# A helical minibinder for the ribonuclease P protein

The surface covered by the binder is rich in lysine and arginine. It takes in the target's N-terminal loop, a short helix bearing tyrosines, part of a strand and a longer, strongly basic helix. The target is the protein component of ribonuclease P from Syntrophomonadaceae.

Target sequence: MLNRMFRISKSKDYQHTYRNGLKIPGKYLIAYISANGMGKNRFGVVASKKVGNAVKRNKAKRRLRAIARESQGKLSQGHDIVMIARQSMVGADYNRIEKDFYTVMKKARLC

The starting design was a 65-residue minibinder with two helices joined by a loop.

Starting sequence: NRIKKTIRKQIETFSNIVADLREEMFALFKNTSEEAEAKAEILHEMIQTLEDIIELLQDILDSLQ

Every structure and every effect on binding described here came from computation, not experiment. Target residues are always labelled as such, and all others belong to the binder.

## 1. I11N, E23R and E51Y

Carrying I11N, E23R and E51Y, the binder was predicted to bind about as well as the starting design. In the first helix, I11 and E23 had only grazed target N58 and K49, while E51 in the second had formed salt bridges with target K61 and R65. None of the replacements made a steady contact. The binder also adopted a different pose, so the tie said little about the value of those bridges. The starting design stayed in place.

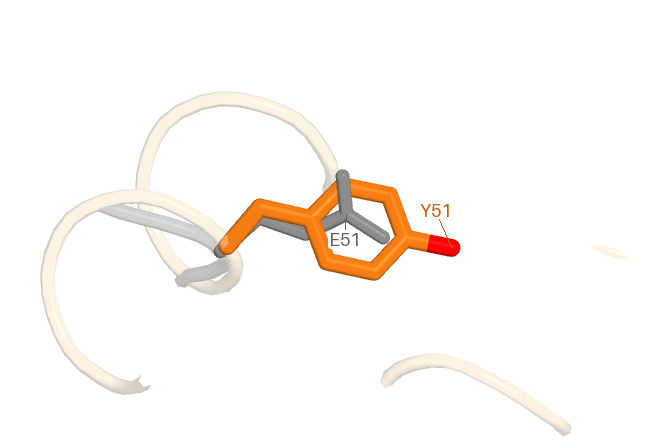
E51Y with the old binder laid onto the new pose, old side chain gray and new orange; target residues, blue in close-ups, are too distant to be drawn. These views use one predicted model apiece and draw its polar contacts as dashes; the text follows the consensus of the predictions, so the two can differ.

## 2. R22K and A40K

There was reason to expect that R22K with A40K made binding much weaker. R22, in the first helix, had hydrogen-bonded to target Y14 and rested against target V46; A40, in the second, had brushed target S11. The variant could not be placed reliably on the target. An added positive charge facing a basic surface may have contributed, but neither swap was tested alone. Both were dropped.

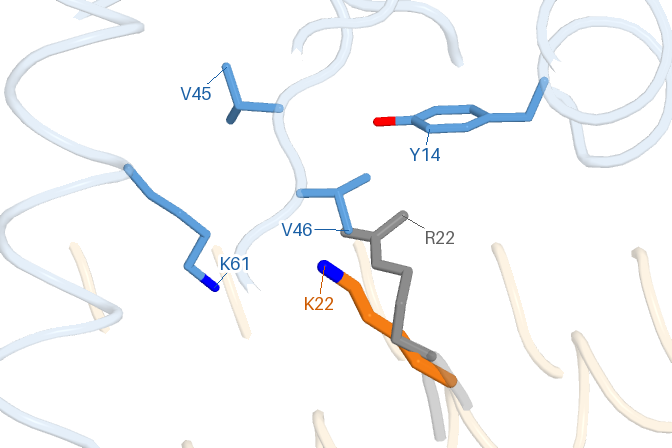
R22K with target Y14, V45, V46 and K61.

## 3. E41Q and E51D

When E41Q and E51D were made in the second helix, predicted binding went up sharply. Q41 retained the glutamate's hydrogen bonds with target S11 and added one to the backbone of target S9, plausibly because an amide can donate as well as accept. D51 kept the salt bridges to target K61 and R65 on a shorter side chain. Although R22 lost its bond to target Y14, this became the best design so far, with the credit belonging to the pair.

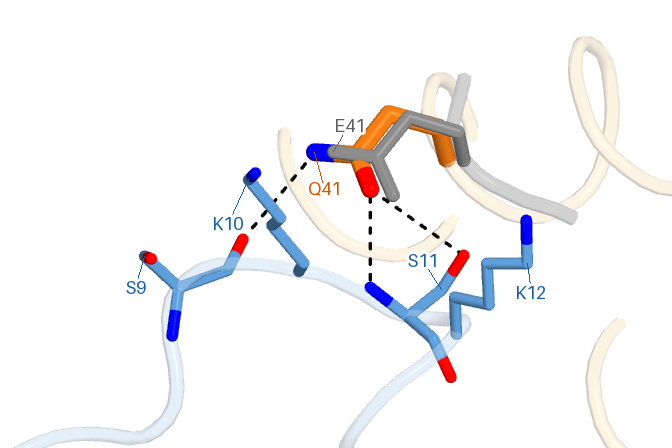
E41Q with target S9, K10, S11 and K12.

## 4. A19G, F29Y and D51Y

Once A19G, F29Y and D51Y were in the sequence, predicted affinity was far lower than for design 3. A19 had lain against target K49, F29 had touched target Q15 and made backbone hydrogen bonds with target Q15 and R19, and D51 had paired with target K61 and R65. No dependable pose emerged. Glycine tends to loosen a helix and tyrosine cannot replace an acid's charge, so several causes were possible. Design 3 was retained.

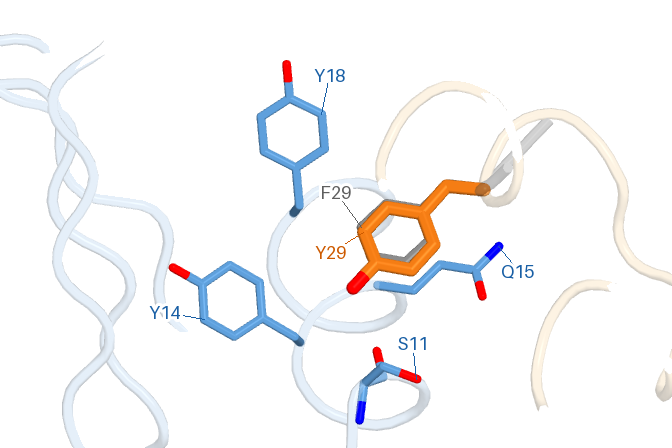
F29Y, laid onto the earlier design's pose, with target S11, Y14, Q15 and Y18.

## 5. Q48M

Per the model, Q48M probably boosted affinity over design 3. In the second helix, glutamine had hydrogen-bonded to the backbone of target I8. Methionine instead settled against target S9 and made a backbone hydrogen bond with target R4. H44 also gained contact with target S9, and E55 with target R62, while F29 lost its bond to target R19. A flexible, nonpolar side chain seemed to fit the target's N-terminal loop better, and this became the best design so far.

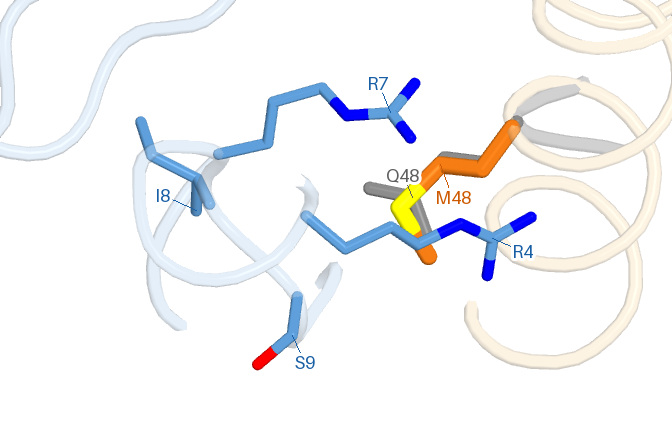
Q48M with target R4, R7, I8 and S9.

## 6. D20E

With D20E, the binder's predicted binding was impaired relative to design 5. Both acids formed a salt bridge from the first helix to target K49, although the variant lost a contact between M25 and target S11. The longer side chain may have cost more to hold still, but the contacts gave no clear explanation. D20 was kept.

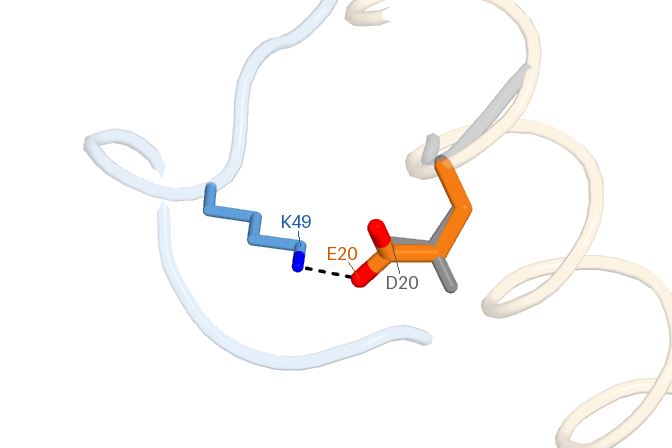
D20E with target K49.

## 7. I11D, F26Y and D51R

Together, I11D, F26Y and D51R were expected to make binding much weaker than in design 5. I11 had been marginal, but F26, in the first helix, had nestled against target Y14, Y18 and V46, and D51 had bridged to target K61 and R65. The variant's position was uncertain. A hydroxyl in a largely nonpolar patch and an arginine facing positive charges were both plausible liabilities. All three swaps were discarded.

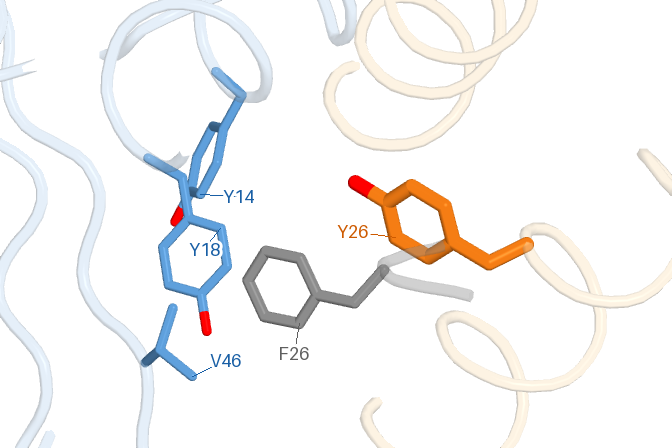
F26Y, laid onto the earlier design's pose, with target Y14, Y18 and V46.

## 8. Q58S

When Q58S was made, predicted binding stayed about level with design 5. Serine touched target R62 from the second helix, as glutamine had, and F29 regained its backbone bond to target R19. The long amide side chain appeared dispensable here, but without a gain the swap was not carried forward.

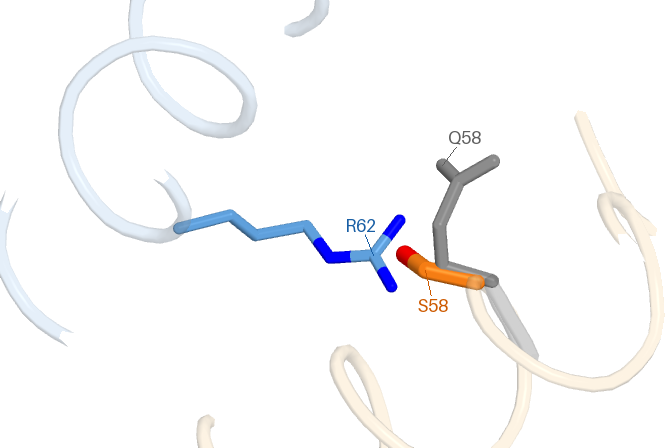
Q58S with target R62.

## 9. E23D, I54F and E55N

With E23D, I54F and E55N in the sequence, computed affinity was much lower than for design 5. D23 lost the contact that E23 had made with target K49. F54 pressed against target N58 and R62, where isoleucine had only skimmed target N58. N55 gave up the salt bridge to target R62, merely brushing that residue and target R65. Weaker charge pairing may have outweighed the ring's added contact, and design 5 stood.

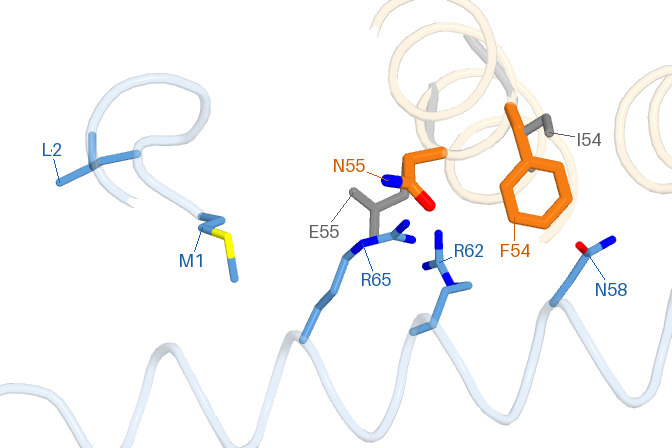
E55N and I54F with target M1, L2, N58, R62 and R65.

## 10. F26R and Q41W

The model indicated that F26R with Q41W probably lowered affinity greatly relative to design 5. The swaps removed the ring lying against target Y14, Y18 and V46 and the amide bonding to target S9 and S11. No trustworthy pose was found. Either a charge in the nonpolar patch or a bulky ring at the polar site could have been responsible, and neither was kept.

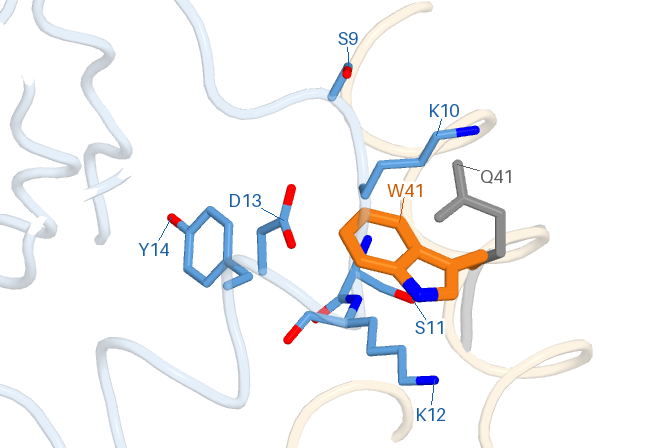
Q41W, laid onto the earlier design's pose, with target S9, K10, S11, K12, D13 and Y14.

## 11. F29Y

Carrying F29Y alone, the binder was predicted to bind less well than design 5. Phenylalanine, late in the first helix, had lain against target S11, Y14 and Q15. Tyrosine kept its contacts with target Q15 but traded the others for target Y18, while Q41 lost some of its hydrogen bonding to target S11. The hydroxyl seemed to shift the ring and disturb the neighbouring polar site. F29 stayed.

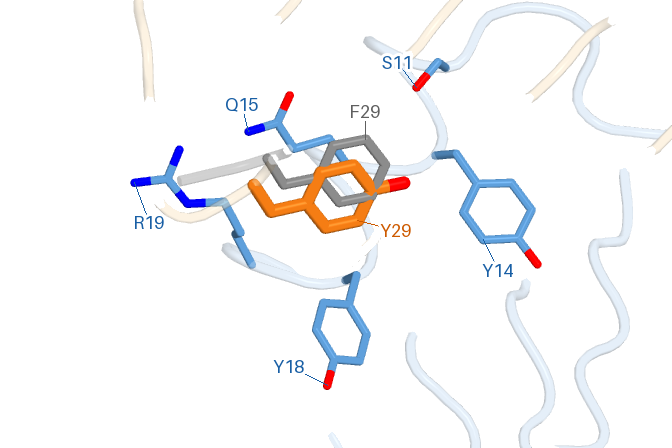
F29Y with target S11, Y14, Q15, Y18 and R19.

## 12. M48D

There were grounds to expect that M48D weakened binding relative to design 5. Aspartate formed a salt bridge with target R4 but gave up methionine's contact with target S9. Elsewhere, E55 lost its bridge to target R62 and M25 its contact with target S11. Methionine had now outdone both glutamine and aspartate, suggesting that nonpolar fit mattered more here than charge, and it was retained.

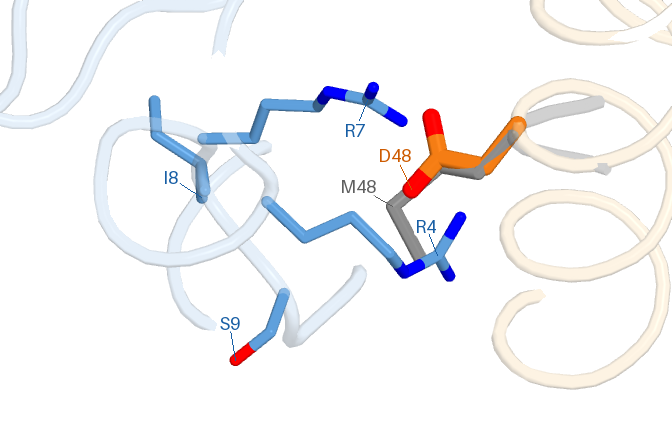
M48D with target R4, R7, I8 and S9.

## 13. F29Y and Q58D

When F29Y and Q58D were combined, predicted binding fell far below that of design 5. F29 had contacted target S11, Y14 and Q15, and Q58 had touched target R62, but the variant had no reliable pose to compare. F29Y alone had done less harm, so the aspartate may have added to the damage despite the arginine nearby. Both swaps were set aside.

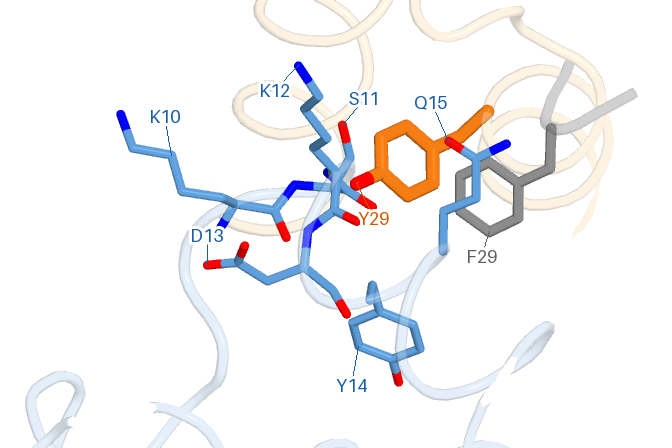
F29Y, laid onto the earlier design's pose, with target K10, S11, K12, D13, Y14 and Q15.

## 14. E37Q and D52I

Once E37Q and D52I were in the second helix, predicted affinity was essentially unchanged from design 5. Q37 lost the glutamate's faint contact with target S11 and K12. I52 gave up salt bridges to target R4 and R7, only grazing them and target M1. However, E55 gained a bridge to target R7, which may have compensated. Design 5 remained the best design so far.

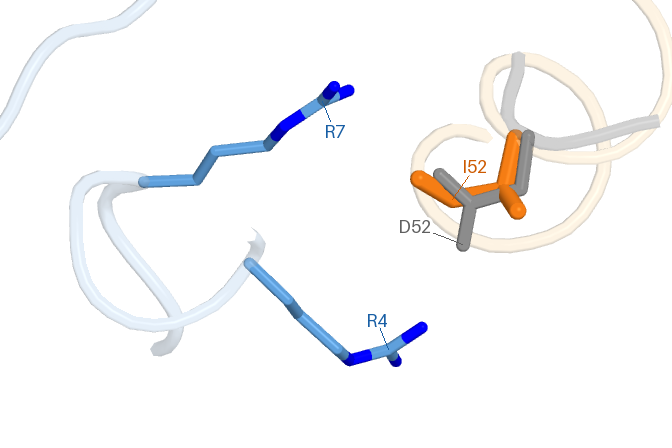
D52I with target R4 and R7.

## 15. I11M

According to the model, I11M probably raised affinity above that of design 5. Methionine, like isoleucine, only skimmed target N58, so its own contacts did not explain the gain. Nearby, S15 gained a hydrogen bond to target R57 and I54 closed against target N58, hinting at an indirect effect on how the helices sat. This became the best design so far.

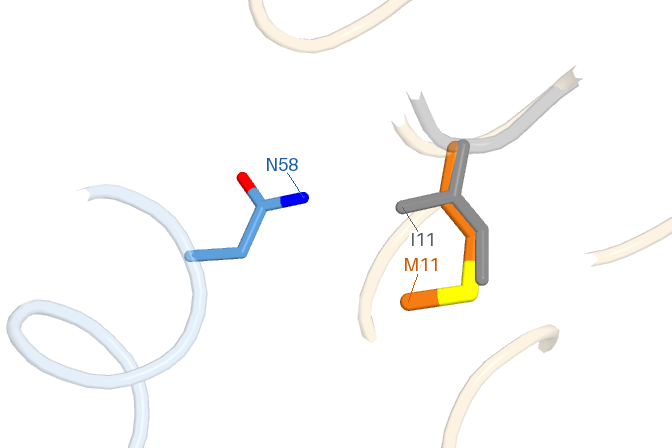
I11M with target N58.

## 16. A40Y, Q41N and E55D

Carrying A40Y, Q41N and E55D, the binder was greatly impaired in predicted binding relative to design 15. Y40 reached target Q15, whereas alanine had just brushed target S11, and D55 preserved the salt bridges to target R62 and R65. The shorter N41 still bonded to target S11 but no longer to the backbone of target S9 or S11. M25 and F26 also lost contact with target Y14. Disruption around the target's short helix was a plausible cause, though no swap was isolated. None was kept.

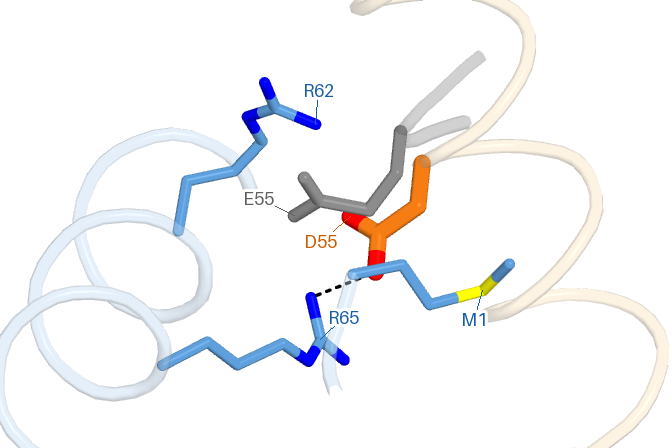
E55D with target M1, R62 and R65.

## 17. T32D

T32D was expected to leave binding neither stronger nor weaker than in design 15. Threonine, in the binder's loop, had made no steady contact, whereas aspartate formed a salt bridge with target R19. A bridge at the edge of an interface competes with water, which may explain why it brought no clear gain. Design 15 stood.

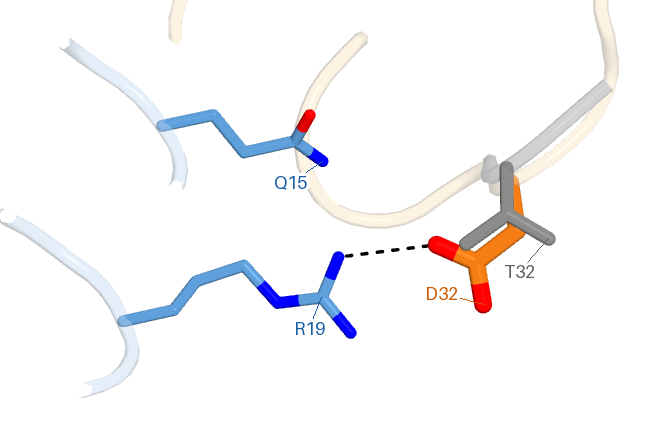
T32D with target Q15 and R19.

## 18. E12W and E55Y

When E12W and E55Y were made in design 15, predicted binding went down. W12, in the first helix, touched target A54 and V55 just as glutamate had. Y55 lay against target M1 and R62 and bonded to the backbone of target M1, but the salt bridges to target R62 and R65 were gone, as was the bridge from D62 to target R62. The rings apparently did not repay the lost charge pairing, and both were dropped.

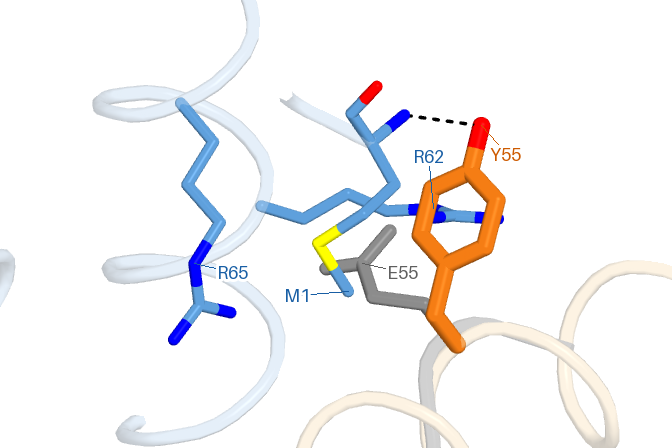
E55Y with target M1, R62 and R65.

## 19. R22E, T32D and E37K

With R22E, T32D and E37K in the sequence, predicted affinity was higher than for design 15. R22 had rested against target V46, whereas E22 formed a salt bridge with target K61. D32 again paired with target R19, and K37 made only glancing contacts, as glutamate had. Since T32D alone had been neutral, the charge reversal at position 22 was an attractive explanation, but it was never isolated. All three swaps were carried forward.

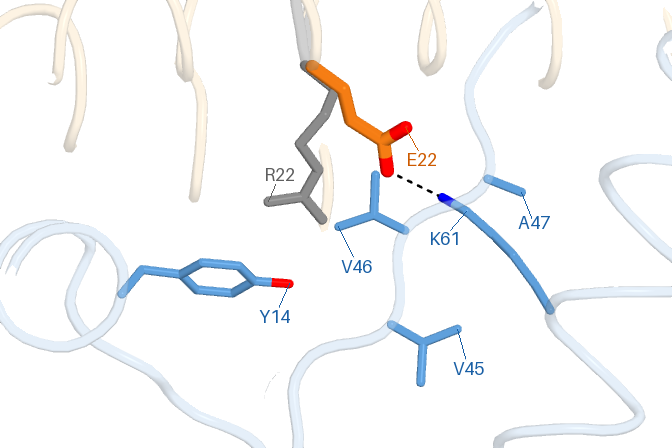
R22E with target Y14, V45, V46, A47 and K61.

## What this target wants from a binder

Design 19 was the best overall, with a confidently modelled interface and far stronger predicted binding than the start. It carried I11M, R22E, T32D, E37K, E41Q, Q48M and E51D.

Final sequence: NRIKKTIRKQMETFSNIVADLEEEMFALFKNDSEEAKAKAQILHEMIMTLDDIIELLQDILDSLQ

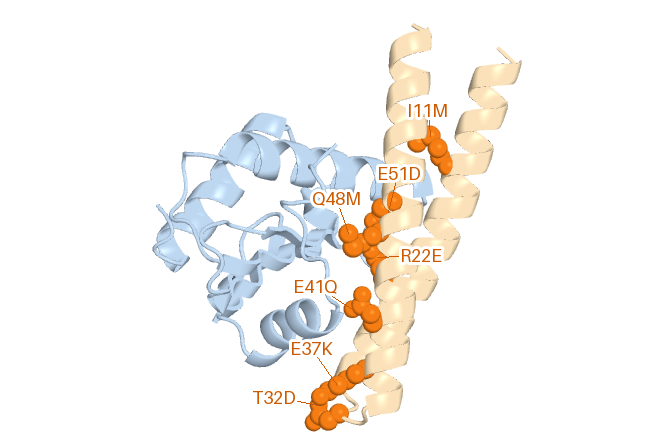
The final complex, with the target pale blue, the binder pale orange and the side chains that differ from the start as orange spheres.

The predictions favored acids facing the target's basic residues: D20 at target K49, E22 at target K61, D51 at target K61 and R65, and E55, D59 and D62 around target R62. Length mattered too, since aspartate beat glutamate at position 20. Not every bridge counted equally: D32 added nothing clear alone, and a design lacking D52 held level.

Around the target's short helix and N-terminal loop, the predictions favored close fit: phenylalanine at 26 and 29 against target Y14 and its neighbours, glutamine at 41 bonding to target S11, and methionine at 48 against target S9. Methionine was also preferred at 11, probably for indirect reasons. S15, N16 and H44 supplied hydrogen bonds but were never varied.

The clearest swaps to avoid, each predicted to weaken binding on its own, were D20E, F29Y and M48D. Designs that replaced F26, put tryptophan or asparagine at 41, placed arginine at 51 or removed the acid at 55 also fared poorly, though always with other swaps present.